Our target is a DUF2795 domain-containing protein from Methanosarcina, possibly one domain of a longer chain.

Its sequence: MQASYVEVRIVLENLHYPVTKQNLIQQAIKHGASRVVIKDLKNLPEKEYTSSWSIIKVWMQITPLEESIV

We start from this nanobody: QVQLQESGGGLVQAGDSLRLSCAASGRTSSIYVMGWFRQAPGKEREFVAASGYGTFYDDSVKGRFTISRNNAKNTVYLQMNSLKPEDTAVYYCVALFLGSLDDEDGNFLKNYWGQGTQVTVSS

A model of the two together, with the target as the first chain:
């Protein structure tokens, strides 16, 4: 949790908002985000994100494992 | 595996207050964010509030609802003041988890939902 928590927080706080899905992924790669964080970012809907909380809100709402597997 | 248990719902009058609680149990050390969504009959689930590094509120509840968290108990609270009939909904607790970084599938974020607690605000 600690390393993963800090990594996710650092990635989201270093994004330059507002940001599209493609641009946020490019920025996350530039900031050294791990492959697993990038993969979760790729699961986000195509839309403009205005803050870190707008991304977190979407992550709380979607269940990618259930959508991908079921 | 995590279980979420909501409590505190009920029937109140417009202008009243309620406090919801959600206790998480199981493997709780990896919880990143806890929060609340709500769903009124015939409508889609909508975000209410979340607590993690900081707090975040939907515009419709700012200034009326306050989220707080007791990390030692893995419990999140939603203080709902100045309730309106449009706040009537089933309120769901949600926890966002960080999985293992060595997960080969690359999906280390997981969420869990409680069963919900009914809040009804009569005019």
């Amino acid at each position: 949790m600690q390393a993963s928590y800090v990594e996710v927080r650092i990635v989201l706080e270093n994004l330059h908002y507002p940001v599209t899905k493609q641009n946020l992924i490019q920025q996350a790669i530039k900031h050294g985000a791990s492959r697993v964080v990038i993969k979760d970012l790729k699961n986000l809907p195509e839309k403009e994100y205005t803050s870190s909380w707008s991304i977190i809100k979407v992550w709380m709402q979607i269940t990618p494992l259930e959508e991908s597997i079921v | 595996q995590v279980q979420l248990q909501e409590s505190g719902g009920g029937l109140v009058q417009a202008g009243d207050s309620l406090r919801l609680s959600c206790a998480a149990s199981g493997r709780t050390s990896s919880i990143y964010v806890m929060g609340w969504f709500r769903q009124a009959p015939g409508k889609e689930r909508e975000f209410v509030a979340a607590s993690g590094y900081g707090t975040f509120y939907d515009d419709s509840v700012k200034g009326r609802f306050t989220i707080s968290r007791n990390n030692a108990k893995n419990t999140v609270y939603l203080q709902m003041n100045s309730l309106k009939p449009e706040d009537t909904a089933v309120y769901y607790c949600v926890a966002l988890f960080l999985g293992s970084l060595d997960d080969e599938d690359g999906n280390f974020l997981k969420n869990y939902w409680g069963q919900g607690t009914q809040v009804t605000v009569s005019s």

The site is mostly helical. The target offers greasy side chains, including Y5, V8, V36, W53, W59 and M60, alongside charged ones such as D40 and K57. Every structure and outcome here is computed rather than measured. Numbering runs sequentially along each chain, and substitutions are always in the nanobody.

## Variant 1

We begin in CDR3 with F108→M and L109→F. F108 rests on the target's V8, V36 and V37, and L109 on D40 and W59. Per the model, the pair probably leaves affinity about the same, so we keep the starting design. Both replacements retain backbone hydrogen bonds to the target's D40 and similar hydrophobic contacts, which may explain the tie.

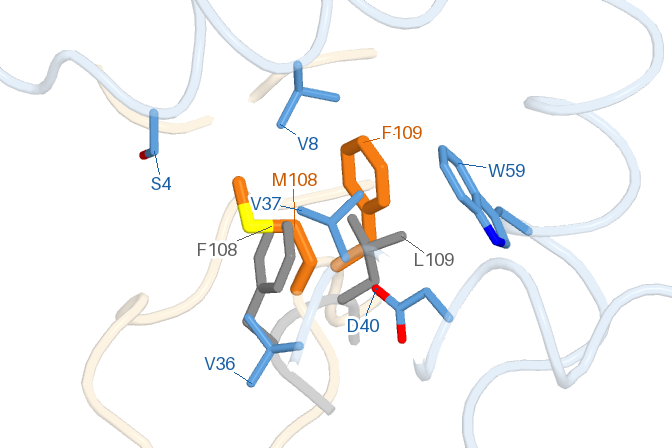
F108→M and L109→F near the target's V8, V36, D40 and W59, with old side chains gray, new ones orange and target residues blue. In every panel, a dashed line is a polar contact in that particular model; the text counts only contacts that most of the models share.

## Variant 2

Next come V94→L and L101→I in CDR3, where V94 touches the target's M60, and L101 its S4 and V36. The calculation suggests poorer binding, with no reliable pose to inspect. Both substitutions preserve hydrophobicity, so shape may be the issue.

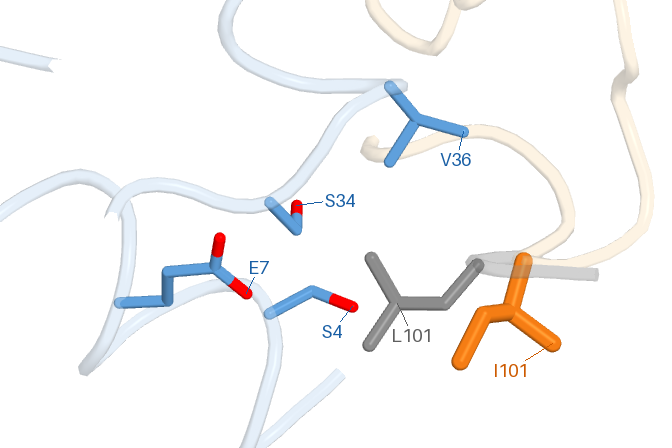
L101→I, laid onto the earlier pose, near the target's S4 and V36.

## Variant 3

Still in CDR3, we try L98→M and G106→A. L98 lies against the target's Y5, while G106 grazes K39. Relative to the starting design, this variant is predicted to bind worse. Its placement is uncertain, though losing glycine could restrict how the loop bends.

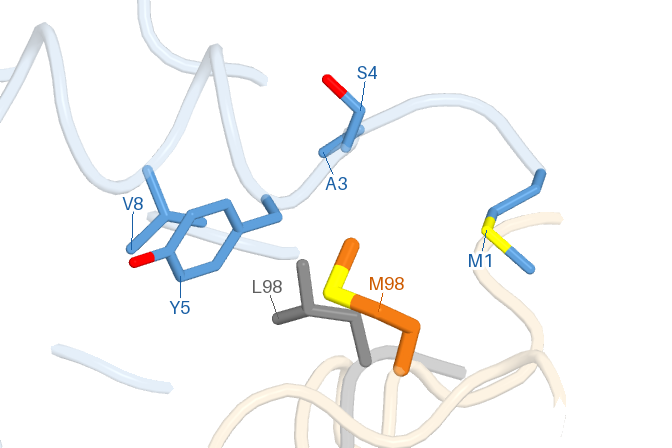
L98→M beside the target's S4, Y5 and V8.

## Variant 4

Now take V33→T in CDR1 and N107→D in CDR3. V33 contacts the target's W53, I56 and M60; N107 hydrogen-bonds to its N43. Introducing both is predicted to lower binding, and no convincing pose emerges. A hydroxyl among greasy residues could be costly, as could an acid near the target's D40.

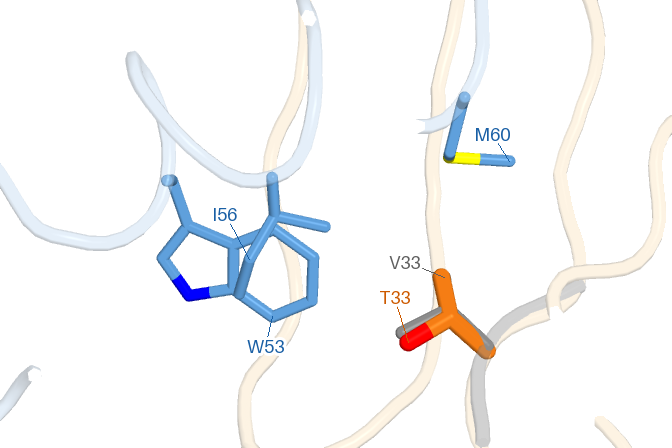
V33→T, laid onto the earlier pose, with the target's W53, I56 and M60.

## Variant 5

Y32→M changes a CDR1 residue resting on the target's Y5 and V8, and F108→W changes the ring on its V8, V36 and V37. Modelled binding afterwards is tentatively reduced. Tryptophan may be too bulky here, but without a dependable pose that is a guess.

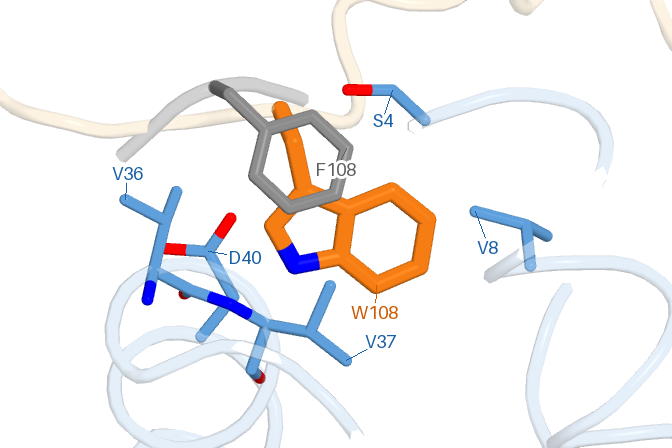
F108→W among the target's V8, V36, V37 and D40.

## Variant 6

S30→K and Y32→K put two lysines in CDR1. S30 only brushes the target's M1, while Y32 meets Y5 and V8. The computed call is weaker binding, with the pose unresolved. Positive charge may sit badly beside this hydrophobic patch and the target's R9.

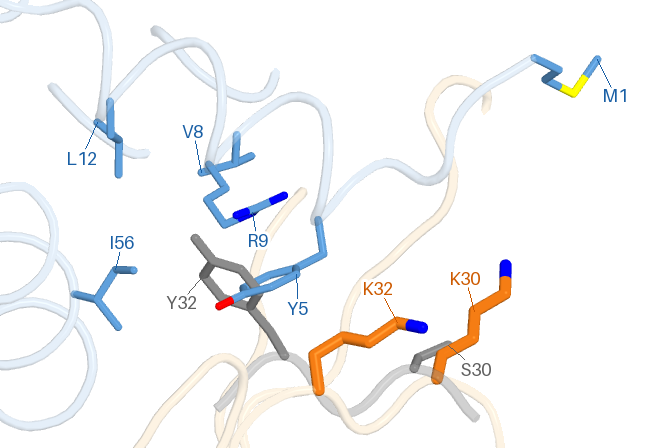
Y32→K and S30→K near the target's M1, Y5, V8 and R9.

## Variant 7

We return to CDR3 for V94→P and L96→F. Both original residues touch the target's M60, and L96 also reaches W59. The model says affinity probably falls, and offers no trustworthy arrangement. Proline could disturb the strand leading into the loop, or phenylalanine could crowd the interface.

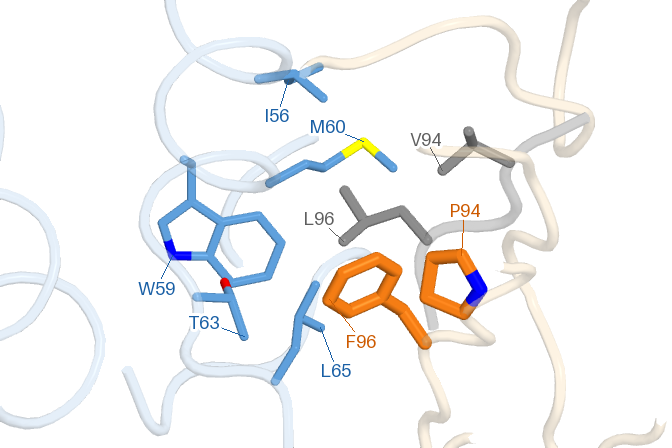
L96→F and V94→P near the target's I56, W59 and M60.

## Variant 8

Here L96→F comes with L98→P, replacing leucines that meet the target's W59 and M60, and its Y5, respectively. The prediction points to poorer binding, again without a settled pose. Suspicion grows around phenylalanine at 96, although it has come with a proline both times.

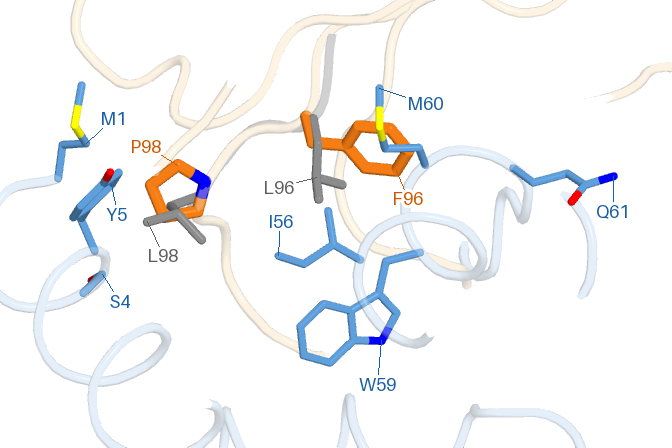
L96→F and L98→P, laid onto the earlier pose, near the target's Y5, W59 and M60.

## Variant 9

Consider Y53→W in CDR2 and L109→H in CDR3. Y53 leans on the target's R9, and L109 on D40 and W59. Compared with the starting design, this variant is predicted to bind better, and it becomes the best design so far.

The new tryptophan keeps the target's R9, reaches I56 and hydrogen-bonds to E13. Histidine retains leucine's contacts, adding hydrogen bonds to the target's D40 and the backbone of I62. Both rings combine packing with hydrogen bonding, which plausibly suits this mixed surface, though we cannot divide the credit.

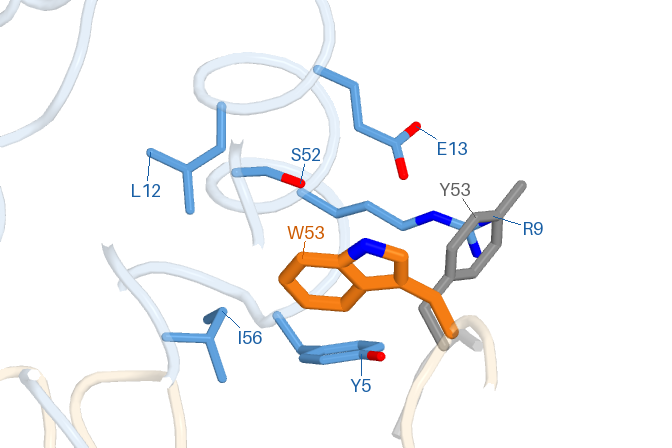
Y53→W with the target's R9, E13 and I56.

## Variant 10

On that design we make N107→D and N111→P in CDR3. N107 now touches the target's P64, and N111 hydrogen-bonds to the backbone of W59, M60 and I62. These substitutions are expected to lower binding, and yield no credible pose. Proline might distort the end of the loop, and aspartate at 107 has now featured in two setbacks.

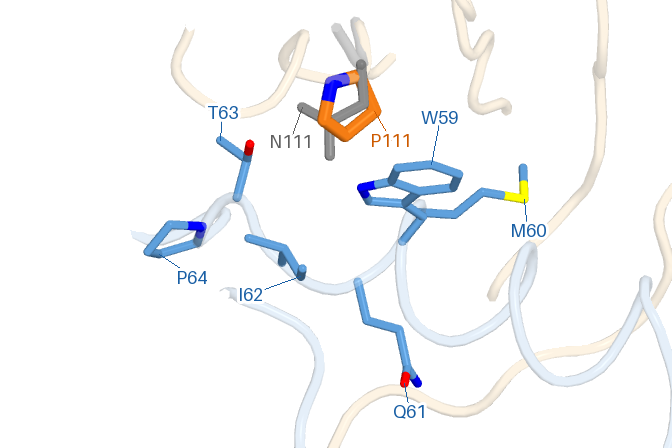
N111→P beside the target's W59, M60 and I62.

## Variant 11

L98→M returns, this time with L101→R. L98 contacts the target's Y5 and W59, while L101 just skims Q2. Predicted binding is essentially unchanged, so neither is adopted. Methionine finds the target's V8 and W59; arginine touches V36 but sits near the like-charged R35. Methionine thus seems tolerable, hinting that G106→A was the trouble in variant 3, although the background has changed.

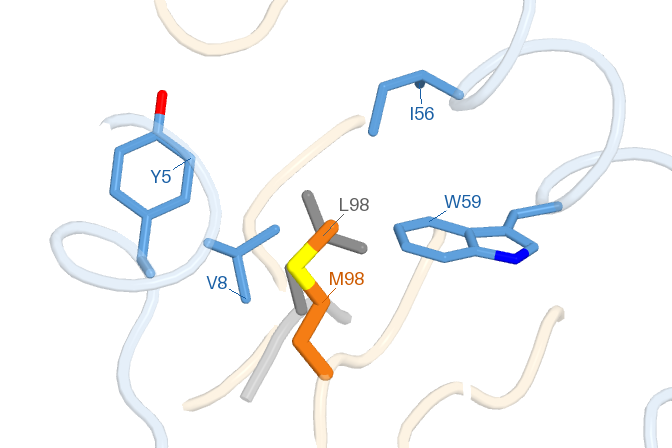
L98→M near the target's Y5, V8 and W59.

## Variant 12

Next are Y32→I in CDR1 and F56→E in CDR2. Y32 by now has no stable contact, and F56 rests on the target's W53. The predicted verdict is improved binding, and we carry both forward. Isoleucine picks up the target's Y5, while glutamate stays against W53 and forms a salt bridge with K57. Either the added packing or the charge pairing could be responsible.

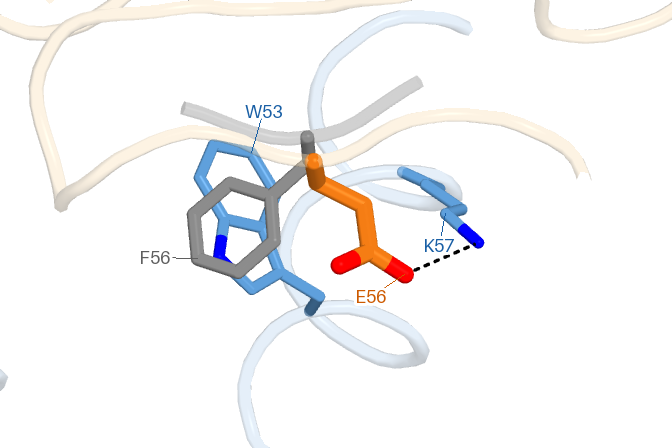
F56→E with the target's W53 and K57.

## Variant 13

In CDR3 we try L101→G and N111→I. L101 has no consistent partner; N111 hydrogen-bonds to the target's backbone at W59 and I62 and touches M60. According to the model, affinity probably rises, so both stay.

Isoleucine nestles against the target's W59, M60 and T63, while glycine barely meets Q2. The pose shifts, bringing the nanobody's framework R45 onto the target's T63 and L65. Hydrophobic packing may more than repay the lost hydrogen bonds, but the shift complicates that reading.

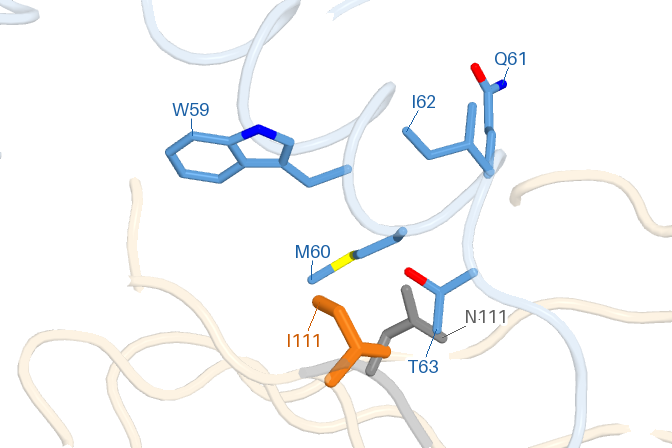
N111→I against the target's W59, M60 and T63.

## Variant 14

Now we pair S30→G in CDR1 with S100→N in CDR3. S30 makes no lasting contact, and S100 grazes the target's Q2. The calculation suggests better binding, making this the best design so far. Glycine only brushes the target's Q2, and asparagine its A3 and S4, so the contacts do not explain the gain.

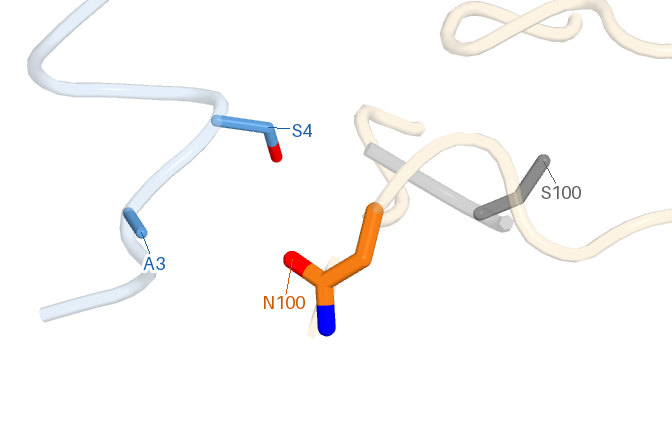
S100→N near the target's A3 and S4, with the old binder laid onto the new pose.

## Variant 15

F108→L and K110→R both lie in CDR3. F108 now spans the target's V8, V36, V37, D40 and W59, whereas K110 has no steady partner. Against the best design so far, this variant is predicted to bind far worse. Arginine finds no partner either. Leucine loses the target's V8 and W59, and the backbone hydrogen bonds from 108 and 109 to D40 disappear. It may be too short to bridge the patch.

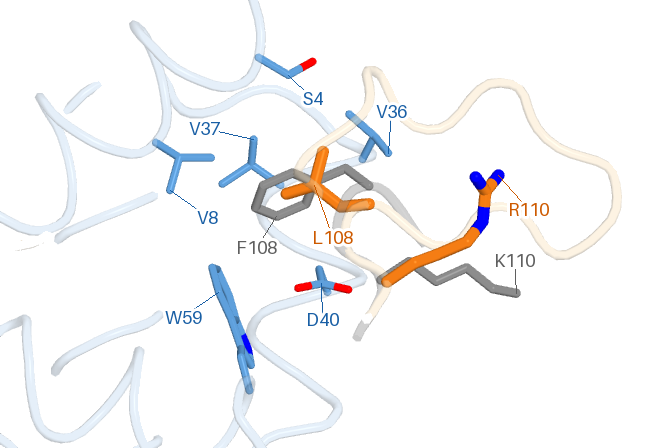
F108→L and K110→R, with the target's V8, V36, D40 and W59.

## Variant 16

Here G106→S accompanies F108→L. G106 lightly touches the target's V36 and K39, and F108 covers the same broad patch. Introducing them is predicted to reduce binding. Serine makes no stable contact, and leucine again loses V8 and W59, along with both backbone bonds to D40. The repetition implicates F108→L, though it is never tested alone.

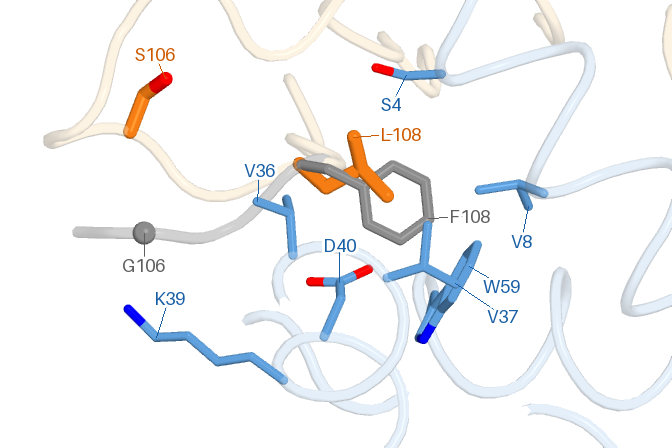
F108→L and G106→S near the target's V8, K39, D40 and W59.

## What this target wants

The best design overall is variant 14, which carries S30→G, Y32→I, Y53→W, F56→E, S100→N, L101→G, L109→H and N111→I. It is predicted to bind far better than the starting nanobody, with moderate confidence in the interface.

Its sequence: QVQLQESGGGLVQAGDSLRLSCAASGRTSGIIVMGWFRQAPGKEREFVAASGWGTEYDDSVKGRFTISRNNAKNTVYLQMNSLKPEDTAVYYCVALFLGNGDDEDGNFHKIYWGQGTQVTVSS

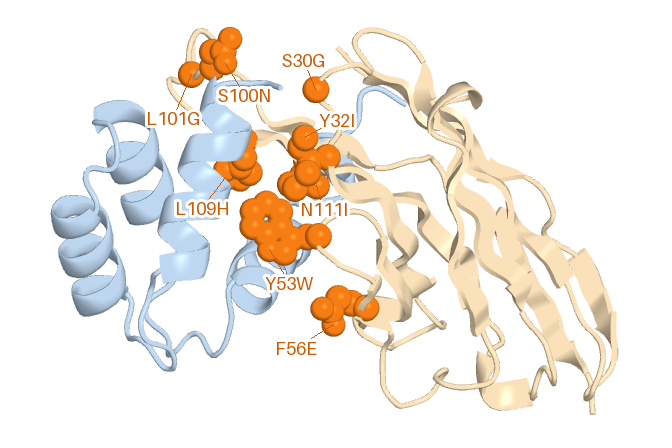
The final complex, with the target pale blue, the nanobody pale orange and side chains that differ from the start as orange spheres.

The predictions favor hydrophobic cover for the target's W59 and M60, supplied by the nanobody's V33, F37, V94, L96 and I111, with I32 and L98 on the target's Y5. Position 108 seems to need reach: phenylalanine serves, and methionine appeared tolerable early on. Beside it, histidine at 109 hydrogen-bonds to the target's D40 through both backbone and side chain.

In CDR2, the predictions favor tryptophan at 53, spreading across the target's R9, L12 and I56. Glutamate suits 56, though its salt bridge is absent from the final model.

Above all, they argue against leucine at 108. More tentatively, since substitutions always came in pairs, avoid tryptophan there, lysines at 30 and 32, threonine at 33, phenylalanine at 96, aspartate at 107, prolines in CDR3, and replacing V94 or G106.